Nanobody design against phosphoribosylformylglycinamidine cyclo-ligase

Target, the gammaproteobacterial enzyme: MKKNKNRLTYKKSGVDIAKASSLISVLKDKRKRSGVLSGIGGFASLFAIDNKKYKNPVIVCGTDGVGTKLKLATLLNQHNSIGQDLLAMCVNDVITTGADPILFLDYLATGSINLKIHKTVLKGIKSACDKHNFILIGGETAEMPGMYSKNDYDLAGFCVGLVDKKNILIKKM

Starting nanobody, numbered sequentially along the chain: QVQLVESGGGLVQVGGSLRLSCVVSGSDSNLLYVGWYRQAPGKRREMVADINILDRTNYAGSVKGRFTISRDNAKKTSYLQMNNVKPEDTGVYYCRLLSGGAYWGQGTQVTVSS

Backbone model:
């Protein structure tokens, strides 16, 4: 019998496991999502492509980080829109190829987990995914006290989309 | 199968207003990226406005401040509000949807008369 551990991967280095588990809980999704074979909590995320919809599927990936907006959010202590902005940047790169955005993964790194701030950030990502029926299928939350100061965090995102080869909009180079 | 139908074009006097609509059928997904384009006689088709997943908009310089793009995902419809129209706004207006490829409508004619 296969045991399924529904946990995000994270490193044990100064990590409060109770805080990490509490933070990840805001990402849980009770819905059965078509195509998802393994989601949040596994070592890898597994998604089955719908061969009826995509006869000759092409995977399209978009990745981005929040950049200097992160410093402003920290200085102003205003974290409610940064996750939504991250998602939009990643998704827009995928859409412009003609692809359907399907999956999202996040990466949050911090010196110390702050449940109020970091839950707000992750809720923003989750809410944006839910609004458009994107699947937040995985990610990582890393506590790295030697790498980030206590009040700093870094945030990146990854969007995976699908498009039939005949429908790609990429200009030839 | 995805189809786009533009409407609301017609004859309008200089300084007047029109509202164009683009109704999308054949898709259950939200409209994530919509563009409006226009083509005047003898000219290349040019982007007029677009709107992204967060309702952030971009406009061609020639229409900025006069035109407004919007989207209603409940109705699967995008709108282009054209205010203070000028003779150079005359042309065929097309909506474009990115959804598993690019889809275009058939266009709606806008004619600005003095």
């Amino acid at each position: 019998m296969k045991k399924n551990k529904n946990r995000l991967t994270y490193k044990k280095s100064g990590v409060d496991i109770a805080k990490a588990s509490s933070l990840i809980s805001v990402l849980k999704d009770k819905r059965k999502r078509s195509g998802v074979l393994s989601g949040i909590g596994g070592f890898a995320s597994l998604f089955a492509i719908d061969n009826k919809k995509y006869k000759n599927p092409v995977i399209v990936c978009g990745t981005d980080g929040v950049g200097t907006k992160l410093k402003l959010a920290t200085l102003l202590n205003q974290h409610n829109s940064i996750g939504q902005d991250l998602l939009a940047m990643c998704v827009n790169d995928v859409i412009t190829t003609g692809a359907d955005p399907i999956l999202f993964l996040d990466y949050l790194a911090t010196g110390s987990i702050n449940l109020k701030i970091h839950k707000t950030v992750l809720k923003g990502i989750k809410s944006a995914c839910d609004k458009h029926n994107f699947i937040l299928i995985g990610g990582e939350t890393a506590e790295m006290p030697g790498m980030y100061s206590k009040n700093d965090y870094d945030l990146a995102g990854f969007c995976v989309g699908l498009v039939d080869k005949k429908n790609i909009l990429i200009k030839k180079m | 199968q995805v189809q786009l139908v533009e409407s609301g074009g017609g004859l309008v006097q200089v300084g007047g207003s029109l509202r164009l609509s683009c109704v999308v059928s054949g898709s259950d997904s939200n409209l994530l990226y919509v563009g409006w384009y226009r083509q005047a006689p003898g000219k290349r088709r040019e982007m007029v406005a677009d709107i992204n997943i967060l309702d952030r908009t971009n406009y061609a310089g020639s229409v900025k401040g006069r035109f407004t793009i919007s989207r209603d995902n409940a109705k699967k419809t995008s709108y282009l509000q054209m205010n203070n129209v000028k003779p150079e706004d005359t042309g065929v207006y097309y909506c474009r949807l990115l959804s598993g490829g690019a889809y275009w409508g058939q266009g709606t004619q806008v004619t600005v008369s003095s």

Every structure and binding outcome here is computed, and none has been measured.

1. L54T+R96M. In the starting nanobody, the first reference, L54 in CDR2 rests against target A88, and R96 in CDR3 grazes target L169. The variant is predicted to bind worse. It has no reliable pose, so the loss cannot be traced to either swap.

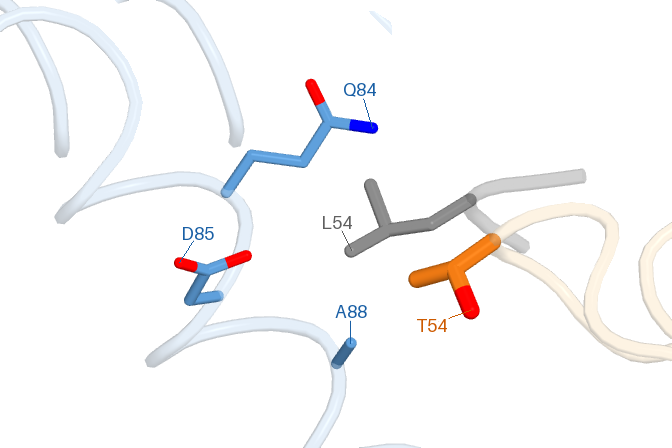
L54T near target Q84, D85 and A88, with the old side chain gray, the new one orange and target residues blue. Here and below, any dashes link polar atoms that lie close in one sampled model; only those that persist from model to model count as bonds in the text.

2. R96T+G101Y. R96 has only its marginal contact with target L169, while G101 in CDR3 forms a backbone-to-backbone hydrogen bond with target G98. The modelled interface deteriorates sharply, and the placement becomes uncertain. Tyrosine may be too bulky where the backbones meet, though R96T could also be responsible.

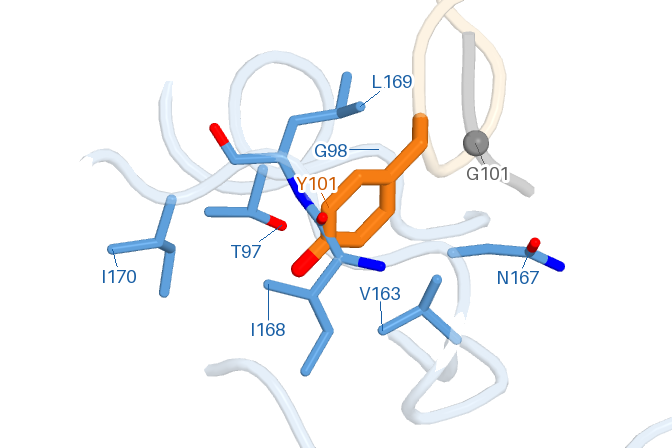
G101Y laid onto the reference pose, near target G98, V163, N167 and L169.

3. L54K+R56T. Both positions lie in CDR2, where L54 contacts target A88 and R56 makes a salt bridge with target D85. This is a poorer predicted binder, with no dependable pose. Giving up a charge pair and a nonpolar contact together is a plausible cause.

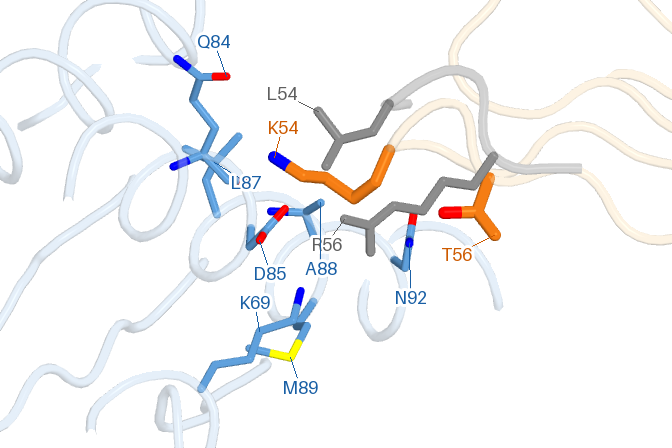
L54K+R56T laid onto the reference pose, near target Q84, D85 and A88.

4. Y33W+S99G. Y33 in CDR1 lies against target I95, and S99 in CDR3 just brushes target G98 and D100. The variant is predicted to bind much worse, and the model cannot place it with confidence. Tryptophan might fit poorly against I95, or an added glycine might loosen CDR3.

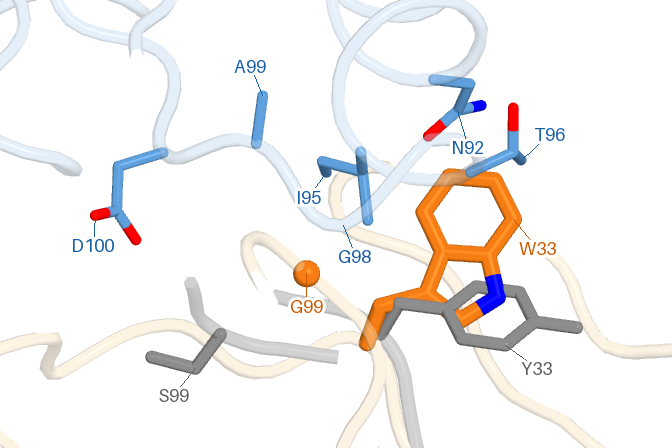
Y33W+S99G laid onto the reference pose, near target I95, G98 and D100.

5. L54P. The leucine being replaced sits against A88 in a target helix. The modelled interface improves greatly, and this variant becomes the reference. P54 rests on target Q84, and its neighbors pick up target N92: binder N52 packs against it and hydrogen-bonds to it, while I53 bonds to it through the backbone. Proline restricts the backbone, so it probably holds CDR2 in a shape that presents these polar groups to the helix.

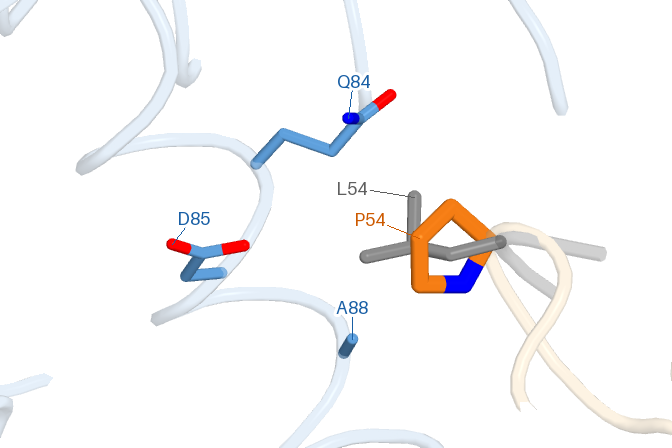
L54P near target Q84, D85 and A88.

6. I53L+S99R. I53 in CDR2 nestles against target A88, V91 and H132, with its backbone bonded to target N92, and S99 skims target G98 and D100. The result is a better predicted binder, and both swaps are carried forward. L53 and R99 have the same partners as the residues they replace, while binder L98 loses a contact with target T96. The contacts do not explain the gain or show which swap provides it.

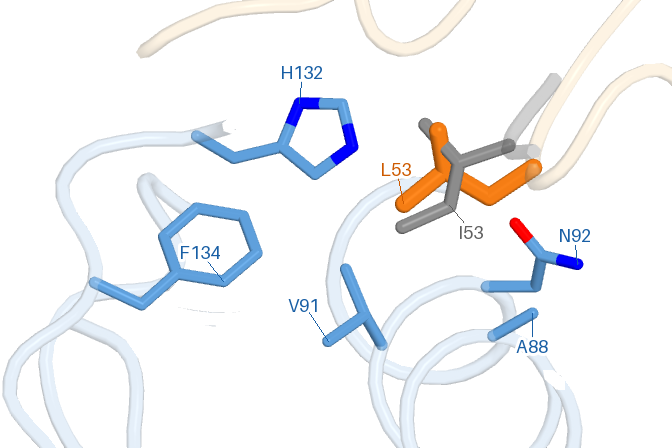
I53L among target A88, V91, N92, H132 and F134.

7. L32I+L53R. L32 in CDR1 occupies a largely nonpolar patch made of target I95, P101, H132 and F134, and L53 sits next to it on target A88, V91 and H132. The variant is predicted to bind far worse. It docks differently, with I32 against target Q84 and R53 forming a salt bridge to target D85, close to the like charge of target K69. Arginine is probably unsuited to the nonpolar site, although the changed branching at 32 may contribute.

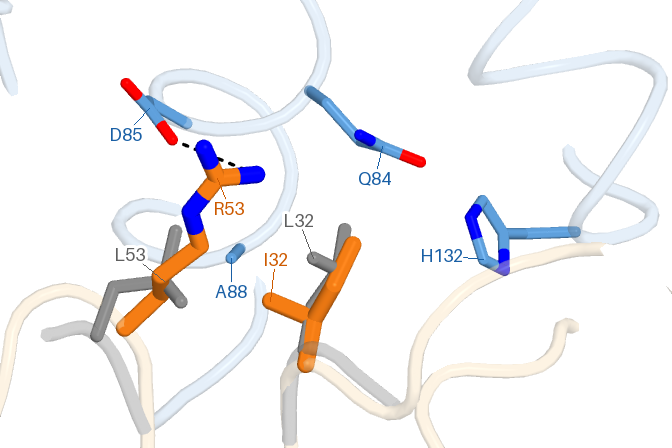
L32I+L53R with the old binder laid onto the new pose, near target Q84, D85, A88 and H132.

8. P54G+A102Y. P54 contacts target Q84, and A102 in CDR3 contacts target L169. The modelled interface deteriorates markedly. The pose shifts, leaving G54 only grazing target A88, while Y102 still meets L169. Trading a rigid proline for a flexible glycine could undo the shaping of CDR2, but an effect of the tyrosine cannot be excluded.

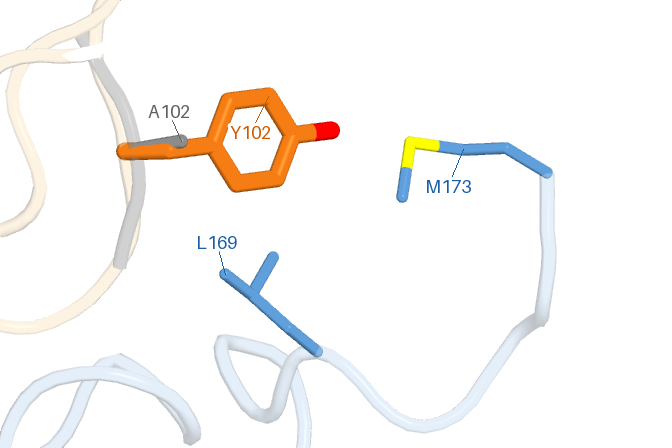
A102Y near target L169 and M173.

9. A102E. The alanine's contact with target L169 is now changed on its own. Predicted binding is about the same, and the reference is kept. E102 also lies against L169, presumably using the nonpolar stem of its side chain, and its charge finds no partner.

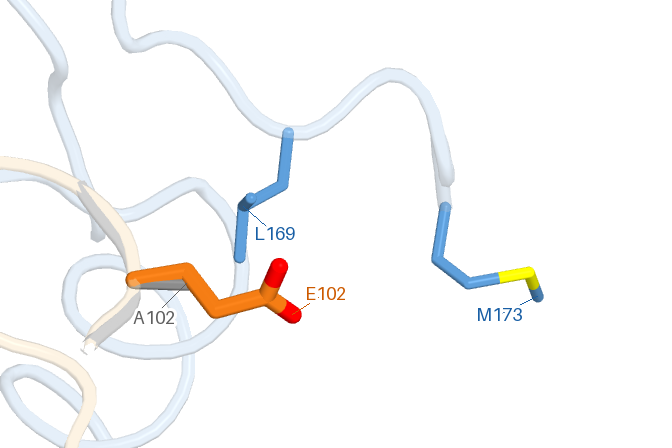
A102E near target L169 and M173.

10. P54V+G100A. P54 rests on target Q84, while the backbone of G100 in CDR3 hydrogen-bonds to the backbone of target G98 and to target D100 and N167. This is a much poorer predicted binder, and no trustworthy pose emerges. Valine lacks proline's ring and alanine narrows the backbone angles open to CDR3, so either loop could be disturbed.

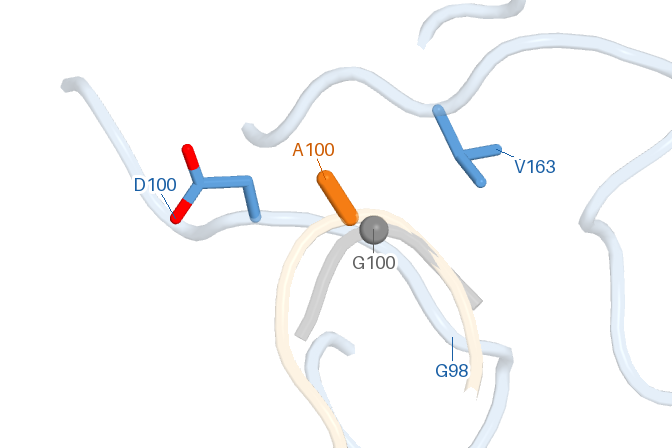
G100A near target G98, D100 and V163.

11. G100A+G101R. Both binder glycines bond to the backbone of target G98, and G100 also bonds to target D100 and N167. The variant is predicted to bind much worse. The G98 bonds survive and R101 leans on N167, but A100 no longer bonds to D100, and binder A102 comes off target L169. The added side chains seem to unseat this stretch of CDR3, though their separate effects are unknown.

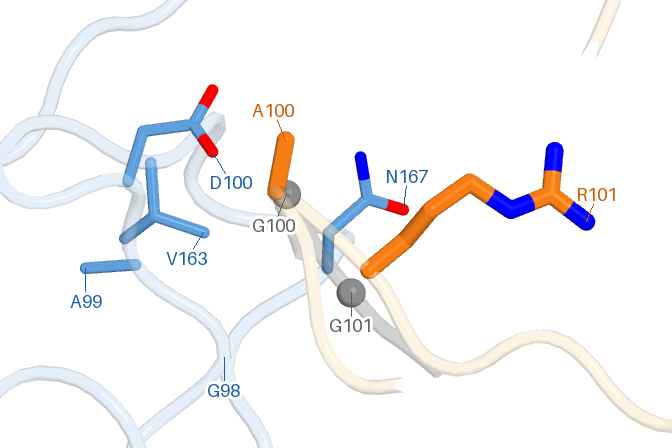
G100A+G101R near target G98, D100, V163 and N167.

12. G100S+A102E. G100 makes its backbone bonds to target G98, D100 and N167, and A102 touches target L169. The modelled interface improves, and the reference takes on both swaps. S100 keeps the backbone bonds to G98 and D100, loses the one to N167, and adds a side-chain hydrogen bond to D100, while E102 stays on L169. Since A102E alone made little difference, serine is the likelier source of the gain. Its small hydroxyl group can donate a hydrogen bond to aspartate, which neither glycine nor alanine can do from the side chain.

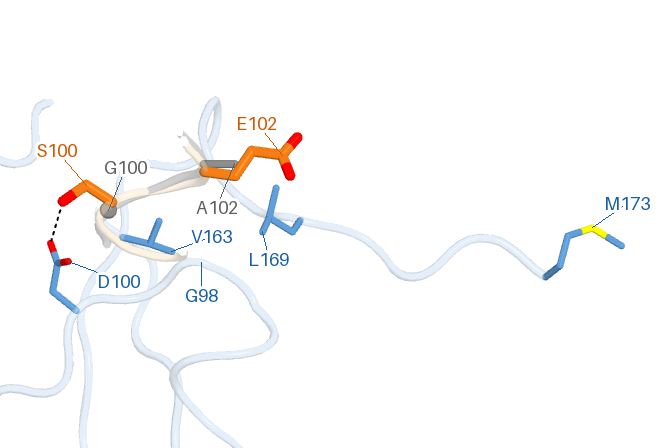
G100S+A102E near target G98, D100, V163 and L169.

13. L53P+R96D. L53 contacts target A88, V91 and H132 and bonds to target N92 through its backbone, whereas R96 scarcely reaches target L169. The variant is a far poorer predicted binder, without a reliable pose. Proline has no backbone NH to donate and could distort CDR2 next to P54. The charge reversal at 96 is also suspect, as every variant that replaces R96 has fared worse, albeit always with a second swap.

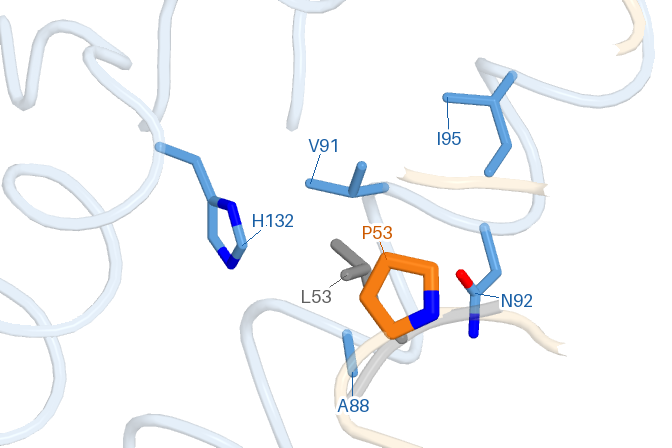
L53P laid onto the reference pose, near target A88, V91, N92 and H132.

14. L53F. This swap enlarges the side chain that sits against target A88, V91 and H132. The variant is predicted to bind far worse. F53 keeps those contacts and the backbone bond to target N92, and it also reaches target L87 and F134. However, binder L32 loses target H132, and binder R99 ends up near the like charge of target K53. The ring probably crowds a site shared with L32, so touching more of the target need not mean a better fit.

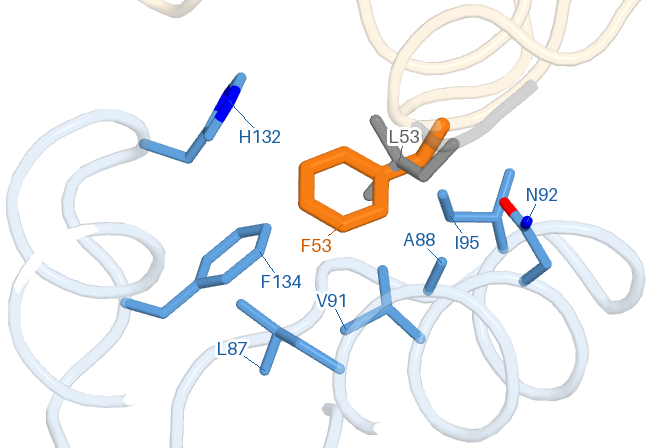
L53F among target L87, A88, V91, H132 and F134.

15. S100N+G101W. S100 bonds to target D100 through both side chain and backbone, and S100 and G101 each bond to the backbone of target G98. The modelled interface deteriorates severely. N100 keeps its backbone bonds, contacts target Y54 and V163, and bonds to target N167 and the backbone of target D164, but the side-chain bond to D100 is gone. W101 lies on N167 and loses its bond to G98. Those losses may outweigh the new contacts, in keeping with the other variants that put a large residue at 101.

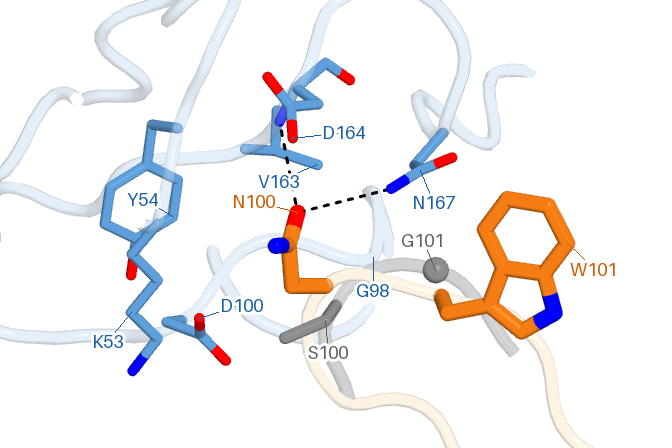
S100N+G101W near target Y54, G98, D100, V163, D164 and N167.

16. N52M. N52 in CDR2 both packs against target N92 and hydrogen-bonds to it. Predicted binding is essentially unchanged, so the reference stays. M52 retains the packing without the hydrogen bond, and binder L53 gains a contact with target I95. The extra nonpolar contact may offset the lost polar one.

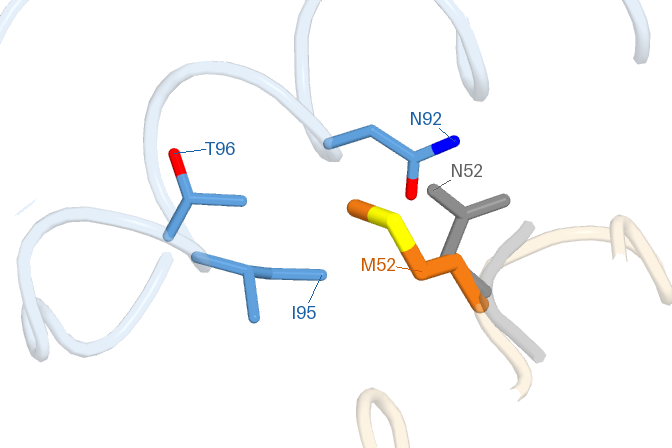
N52M near target N92, I95 and T96.

The best design is variant 12, which carries I53L+L54P+S99R+G100S+A102E. It has a confidently modelled interface and is predicted to bind far better than the starting nanobody.

Final sequence: QVQLVESGGGLVQVGGSLRLSCVVSGSDSNLLYVGWYRQAPGKRREMVADINLPDRTNYAGSVKGRFTISRDNAKKTSYLQMNNVKPEDTGVYYCRLLRSGEYWGQGTQVTVSS

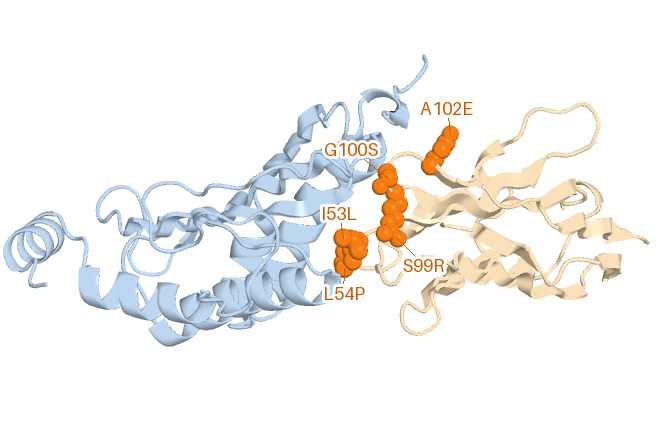
The final complex, with the target pale blue, the binder pale orange and the side chains that differ from the start as orange spheres.

Against the target's helices, the predictions favor medium-sized aliphatic side chains. Binder L32 covers target I95, P101, H132 and F134, and binder L53 covers target A88, V91 and H132. Proline at binder 54 gives the clearest single gain, apparently by setting CDR2 against target N92, where either asparagine or methionine serves at binder 52. Around this core, binder N30 hydrogen-bonds to target H132 and the backbone of target K131, while binder Y33 and L98 rest on target I95 and T96, respectively.

Along target G98 and D100, the predictions favor small CDR3 residues that let the backbones pair, with serine at 100 and glycine at 101. Binder 102 accepts alanine or glutamate against target L169.

Phenylalanine at binder 53 is the clearest choice to avoid. The predictions also disfavor arginine or proline at 53, bulky residues at 101, and replacing P54 or R96, although these warnings rest on variants with paired swaps.